Researcher: This site mixes greasy side chains with polar and charged groups across helices, strands and loops. A binder has to cover the former without stranding the latter away from water. The target is a core-binding (CB) domain-containing protein from Bacillales.

Target sequence: MTKKTGLFDVNIDLDSIIVISEQAVTQRNNSKTIDEASVIIIQQMTASGYRPRTIKDYETILRNFKKVQDVQYLSDITLNTIYGWLEQMPVSNQTKLTRLKVLKSFLSKCFNNGWYESKFWQTITVKVDKQVKNGADEQDI

Starting minibinder, two helices joined by a loop: SDLEEEIEEAEELIRKIEKLLKILEKLLKSFGQFPQFREIRRKIRRQIRKLERQKRILEAKLKDFKKKLKKEKKKKKKKKSS

The predicted pose of the binder on its target:
């Protein structure tokens, strides 16, 4: 189909704009935020009788993760953002492991709600150089 | 070709581009600066830059056509008075 524009070297590619707009809207609409997920999971934990201290641990870790990684969505929680979060912590590896376990517990509950297709976080580890032989912390490698 | 028709066509295309720019800019602002949206933000910005370039080309040519139209109207006035 040939249409004479007669107008200059202007060619508006509407198909590309429509495709990009549809991709963007779909990506935006299908994203559940960490805050939305947290509200649902905290409600489930409260109904199941979890201690308030345990719930507060979840809230503290999620707040820190969102702040440090500057993220909003469950889709923002990835291998890369979890490792980035761990890397920036100015704490011992034992503390990193403890905080990671809290995050993994939250993510497992997200998985049980059907918000993730896989438990990708299970492969993430933090090396802790514990003294098994003599019990001395100076042996941290 | 009729300059008045080409001027009207250019003005219509500029209005169409401005409408598309508003849609794309609103869509771009709906995303944060998060890594998972980097690729879609870059695609939107590329389209915005293309449209802005096309608008500038049309505006420059529209200015030239309006200048030519004024010259044609002046020539017709001189011939009518002779």
């Amino acid at each position: 189909m040939t249409k004479k524009t007669g107008l200059f070297d202007v060619n508006i590619d509407l198909d590309s704009i429509i495709v990009i707009s549809e991709q963007a809207v779909t990506q935006r609409n299908n994203s559940k935020t960490i805050d939305e997920a947290s509200v649902i999971i905290i409600q489930q934990m409260t109904a199941s009788g979890y201690r308030p201290r345990t719930i507060k641990d979840y809230e503290t870790i999620l707040r820190n993760f969102k702040k440090v990684q500057d993220v909003q969505y469950l889709s923002d929680i990835t291998l890369n953002t979890i490792y980035g979060w761990l890397e920036q912590m100015p704490v011992s590896n034992q503390t990193k492991l403890t905080r990671l376990k809290v995050l993994k517990s939250f993510l497992s509950k997200c998985f049980n709600n059907g918000w993730y297709e896989s438990k990708f976080w299970q492969t993430i580890t933090v090396k802790v150089d514990k003294q098994v032989k003599n019990g001395a912390d100076e042996q941290d490698i | 070709s009729d300059l008045e028709e080409e001027i009207e066509e250019a003005e219509e295309l500029i209005r169409k581009i401005e409408k598309l720019l508003k849609i794309l800019e609103k869509l771009l602002k709906s995303f944060g600066q998060f890594p998972q949206f980097r690729e879609i933000r870059r695609k939107i910005r590329r389209q915005i830059r293309k449209l802005e370039r096309q608008k500038r080309i049309l505006e420059a040519k529209l200015k030239d056509f309006k200048k030519k139209l004024k010259k044609e109207k002046k020539k017709k006035k001189k011939k009518k008075s002779s």

Modeller: All the structures and outcomes here are computed predictions, with no experimental test behind them. Each variant is compared with the template, the best design so far.

Researcher: Take L27A/F34W. In the binder's first helix, Leu27 rests against target Ser21 and Ala24, while Phe34, in its loop, grazes target Asp76. What happens?

Modeller: The variant is predicted to bind more weakly, and it has no reliable placement on the target. Alanine may leave a gap, or tryptophan may crowd the loop, but the effects can't be separated.

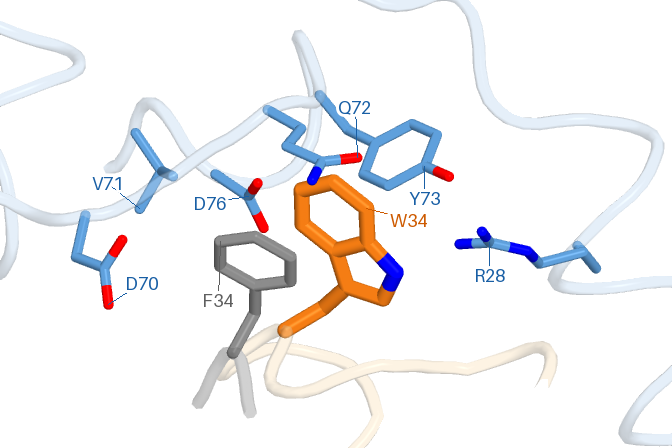
F34W overlaid on the template's pose near target Arg28, Tyr73 and Asp76, with the old side chain gray, the new one orange and target residues blue. The close-ups each come from a single predicted structure, whose polar contacts are dashed; the discussion ignores those that don't recur across predictions.

Researcher: What about E6Q/K16H/L51F? Binder Glu6 brushes target Gly6 and Leu7, and Lys16 brushes target Ile12 and Leu14. Leu51, in the second helix, meets target Ile17.

Modeller: Together they are predicted to destabilize the complex, leaving the pose uncertain. Phenylalanine might fit poorly where leucine sat, though any of the mutations could be responsible.

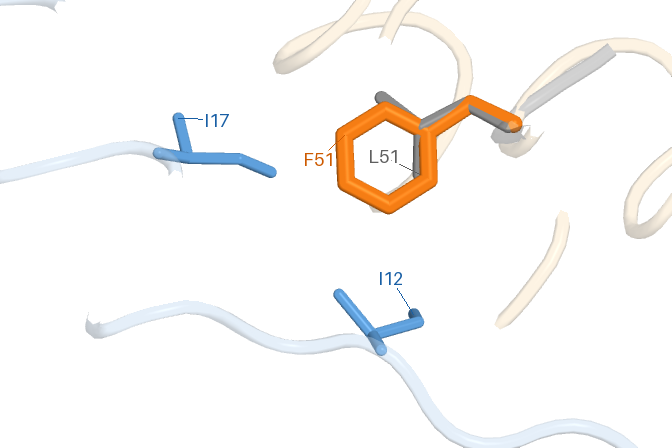
L51F overlaid on the template's pose, beside target Ile12 and Ile17.

Researcher: And L58H? That second-helix leucine lies against Val10 on a target strand.

Modeller: It is predicted to bind more weakly, with no dependable pose. Histidine's polar ring is probably a poor partner for valine, which offers its nitrogens no hydrogen bonds.

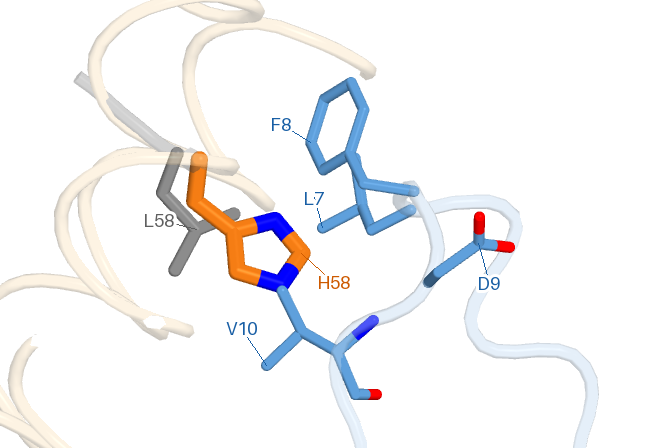
L58H overlaid on the template's pose, near target Leu7, Phe8, Asp9 and Val10.

Researcher: How does F34V fare, replacing the loop phenylalanine that grazes target Asp76?

Modeller: This mutation is predicted to stabilize the complex, and it enters the template. Val34 settles against target Tyr116, binder Pro35 meets target Trp115, and binder Gln33 forms a backbone-to-backbone hydrogen bond with target Glu117. Farther off, binder Glu6 replaces Leu13 against target Leu7. The smaller side chain seems to let the two proteins' loops come together.

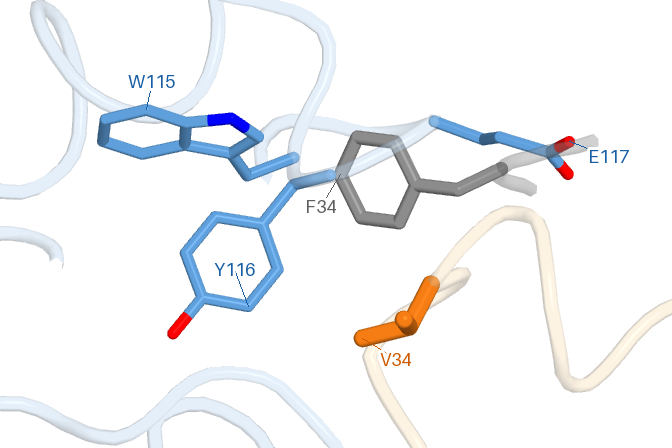
F34V with the earlier binder overlaid on the new pose, beside target Trp115, Tyr116 and Glu117.

Researcher: Consider V34F/I40T/E52R. Val34 contacts target Tyr116. In the binder's second helix, Ile40 covers target Gln23, Ala24 and Gln27, while Glu52 has no lasting partner.

Modeller: The variant is predicted to bind far more weakly, and no convincing pose emerges. Restoring phenylalanine presumably undoes the loop's fit, and threonine offers less nonpolar surface than isoleucine. Each mutation's share is unknown.

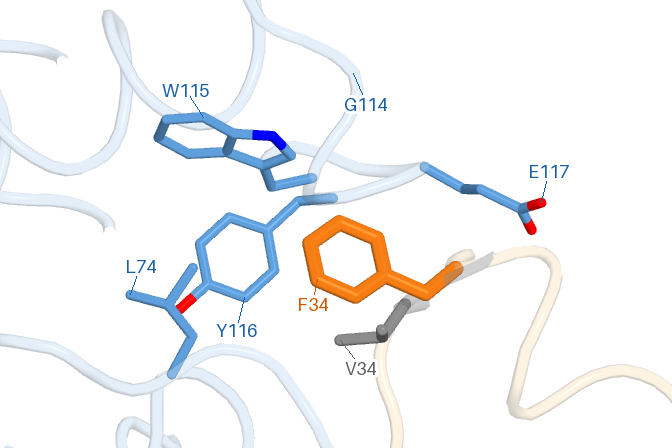
V34F overlaid on the template's pose, near target Leu74, Trp115, Tyr116 and Glu117.

Researcher: What does L24E do? Binder Leu24, in the first helix, touches target Ile17.

Modeller: It is predicted to destabilize the complex, and the binder's position becomes unclear. A carboxylate beside isoleucine would likely give up water without gaining a partner.

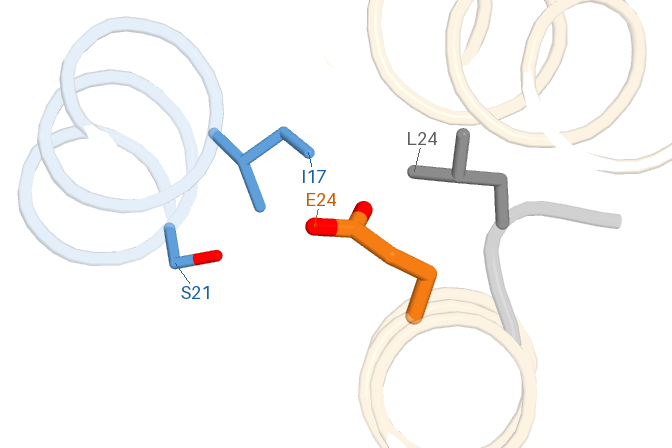
L24E beside target Ile17 and Ser21.

Researcher: And L27V, at the leucine facing target Ser21 and Ala24?

Modeller: That variant is predicted to bind more weakly. Val27 keeps no consistent hold on the target, probably because it is too short, and valine also suits helices less well. The earlier alanine variant is consistent with a need for reach here.

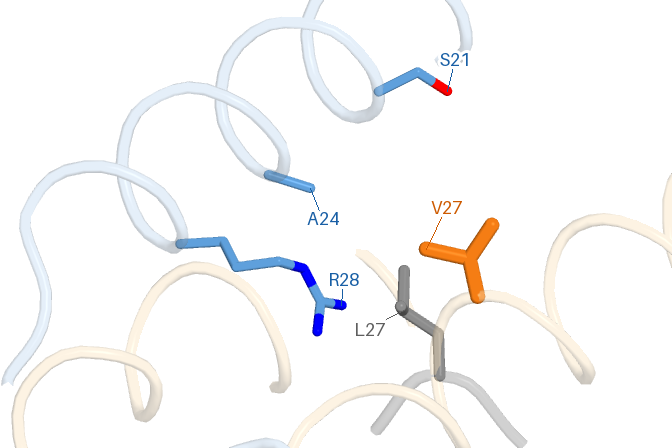
L27V near target Ser21, Ala24 and Arg28.

Researcher: What of K26A/F31L/Q33G? In the binder's first helix, Lys26 stays clear of the target and Phe31 leans on target Ala24. In the loop, Gln33 bonds to target Glu117 through their backbones.

Modeller: The combination is predicted to bind more tightly and becomes the template. Ala26 remains out of contact, Leu31 only skims Ala24, and Gly33 keeps the backbone bond. These contacts don't explain the gain, although glycine might ease the turn.

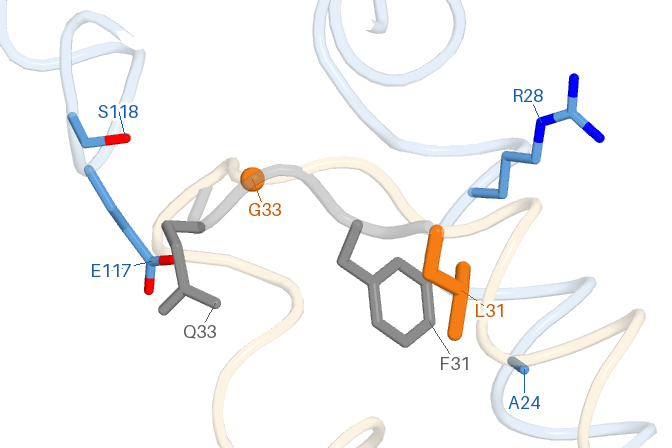
Q33G and F31L near target Ala24, Arg28, Glu117 and Ser118.

Researcher: Take F37N/Q54E. The binder's loop residue Phe37 spreads over target Gln27, Arg28, Ser31 and Ser75. Gln54, in the second helix, touches target Val10 and hydrogen-bonds to the backbone of target Asn11.

Modeller: This pair is predicted to destabilize the complex greatly. Asn37 only brushes Gln27 and Ser75, and Glu54 keeps Val10 but loses the hydrogen bond. Binder Leu31 and Val34 gain some contact, apparently too little to offset the losses at both sites.

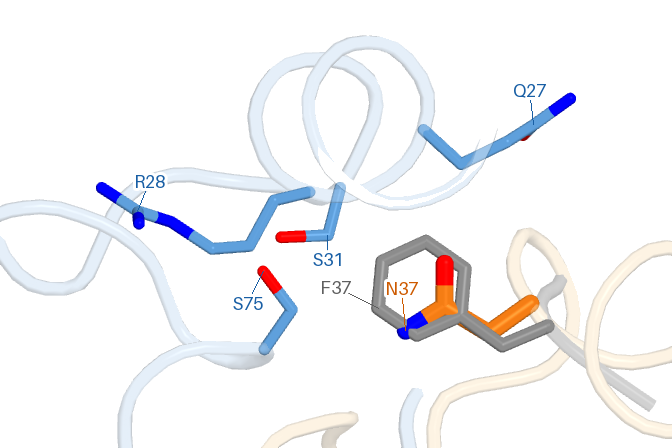
F37N among target Gln27, Arg28, Ser31 and Ser75.

Researcher: How about K16F/P35R? Binder Lys16 just reaches target Ile12, and Pro35 lies along target Trp115, Tyr116 and Glu117.

Modeller: The variant is predicted to bind more tightly, so both mutations carry forward. Phe16 covers target Ile12 and Leu14. Arg35 hydrogen-bonds to the backbones of target Gly114, Trp115 and Tyr116 while resting against Glu117, and binder Val34 reaches target Leu74. A ring suits the greasy patch, and arginine has the backbone NH that proline lacks, so either could help.

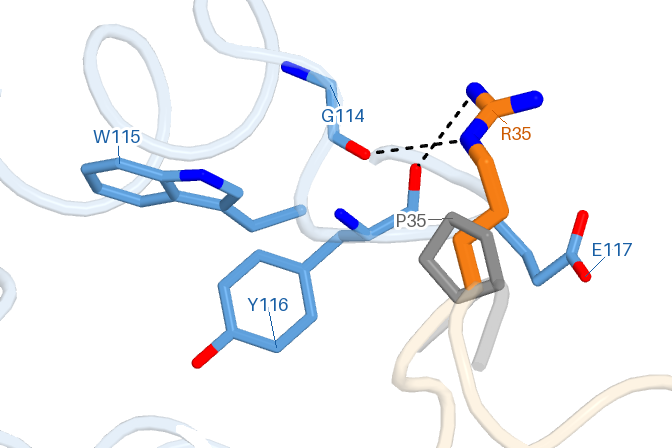
P35R beside target Gly114, Trp115, Tyr116 and Glu117.

Researcher: And R41M/I57A, both in the second helix? Arg41 forms a salt bridge with target Glu117, and Ile57 lightly touches target Phe8.

Modeller: They are predicted to destabilize the complex. Neither replacement engages the target, binder Arg35 loses its hydrogen bond to target Gly114, and binder Glu9 leaves target Thr5. The missing salt bridge is a plausible cause, but it isn't isolated.

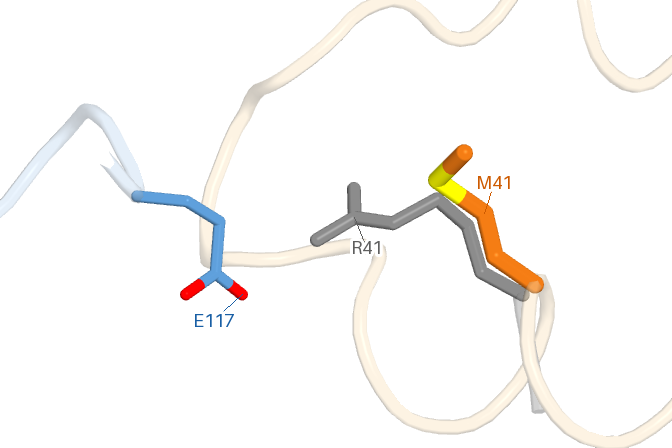
R41M near target Glu117.

Researcher: What does D2E do? Asp2, at the start of the binder's first helix, has no regular target contact.

Modeller: Predicted binding is essentially unchanged, and the template stays. Glu2 keeps the same charge and likewise sits apart from the target.

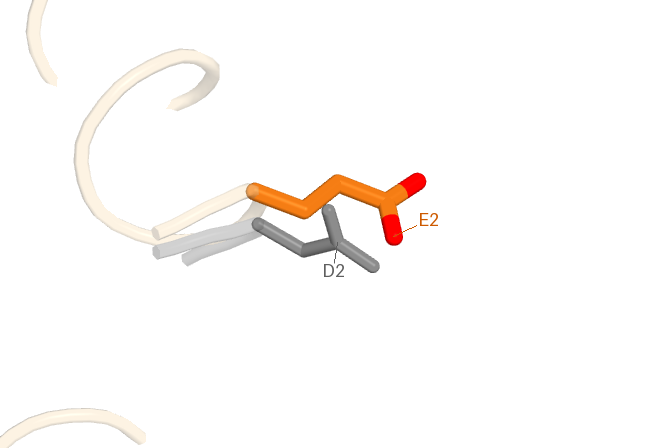
D2E, with no target residue close enough to draw.

Researcher: What about Q54E alone, where glutamine contacts target Val10 and the Asn11 backbone?

Modeller: The complex is predicted to be about as stable, and the mutation isn't kept. This time Glu54 retains the hydrogen bond and lies against both residues, though binder Arg35 and Lys61 lose bonds to the backbones of target Gly114 and Leu7. That casts suspicion on F37N for the earlier large drop, with the caveat that the template has since changed.

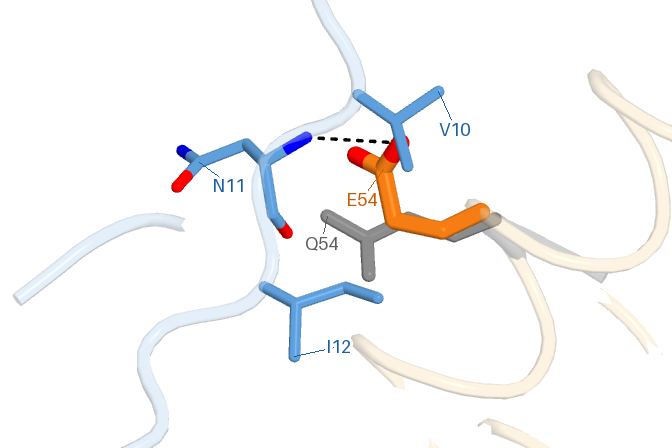
Q54E beside target Val10, Asn11 and Ile12.

Researcher: Consider F37N/Q54F. Binder Phe37 now covers target Gln27, Arg28 and Ser31, and Gln54 still meets target Val10 and Asn11.

Modeller: This variant is predicted to bind more tightly and takes over as the template. Phe54 gives up the hydrogen bond but spans target Val10, Asn11 and Ile12. Asn37 now hydrogen-bonds to target Gln27, as does the backbone of binder Gln36. Some contacts go, including binder Leu24's with target Ile17. Broader coverage of the strand may outweigh the ring lost at 37, or asparagine may suit the revised loop. Either way, F37N seems to depend on its context.

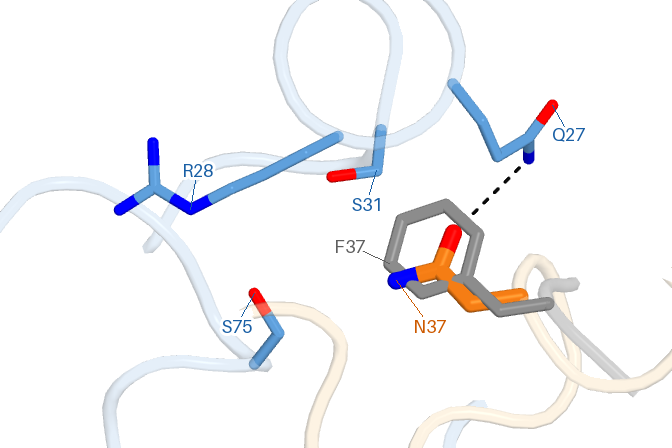
F37N near target Gln27, Arg28, Ser31 and Ser75.

Researcher: And A26E? Ala26, in the binder's first helix, doesn't engage the target.

Modeller: It is predicted to bind about as tightly, so alanine stays. Glu26 finds no partner either, and its charge probably remains in water.

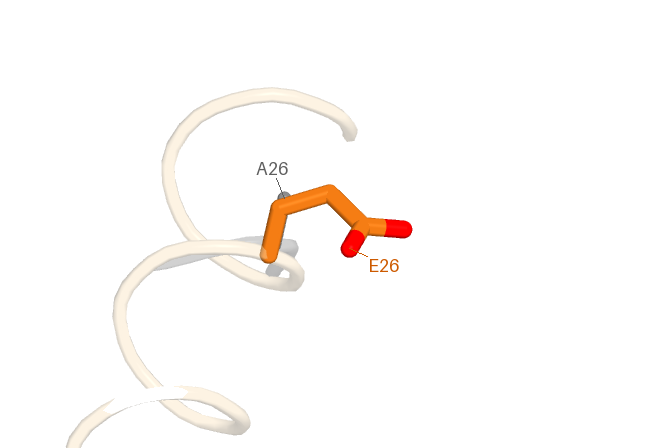
A26E, with no target residue near enough to show.

Researcher: What about E6M/S81H? Binder Glu6 lies against target Leu7, while Ser81, at the end of the second helix, is out of contact.

Modeller: The predicted stability hardly moves, and neither mutation is retained. Met6 merely grazes target Phe8 and His81 stays free, so there seems to be little new buried surface.

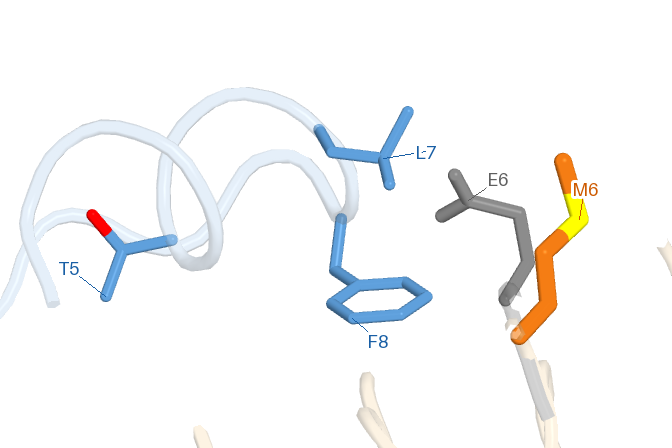
E6M near target Thr5, Leu7 and Phe8.

Researcher: Which design is best overall?

Modeller: The one carrying K16F/K26A/F31L/Q33G/F34V/P35R/F37N/Q54F. It is predicted to bind far more tightly than the starting design, and its modelled interface is well defined.

Its sequence: SDLEEEIEEAEELIRFIEKLLKILEALLKSLGGVRQNREIRRKIRRQIRKLERFKRILEAKLKDFKKKLKKEKKKKKKKKSS

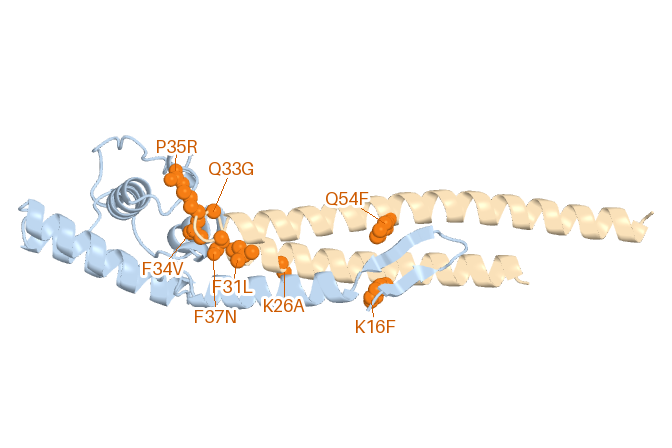
The final complex, with the target pale blue, the binder pale orange and side chains that differ from the start as orange spheres.

Researcher: So what does this target want from a binder?

Modeller: The predictions favor nonpolar cover for target Phe8, Val10, Ile12, Leu14 and Ile17, supplied by binder residues including Phe16, Leu51, Phe54 and Leu58. Along the target's helix, they favor leucine's reach at binder position 27, with Ile40 over target Gln23, Ala24 and Gln27.

In the binder's loop, they favor a compact valine at 34 against target Leu74 and Tyr116. Beside it, Gly33 and Arg35 hydrogen-bond to the target's backbone from Trp115 to Glu117, and binder Arg38 and Arg41 answer Glu117's negative charge. Apart from Val34, the retained mutations came in groups, so their individual worth is less certain.

The predictions argue against a bulky ring at binder position 34, a shorter side chain at 27, an acid at 24 and histidine at 58. Removing the positive charge at 41 looks risky, and asparagine at 37 is favored only in some surroundings. The swaps at outlying positions such as 2 and 81 bring no predicted benefit.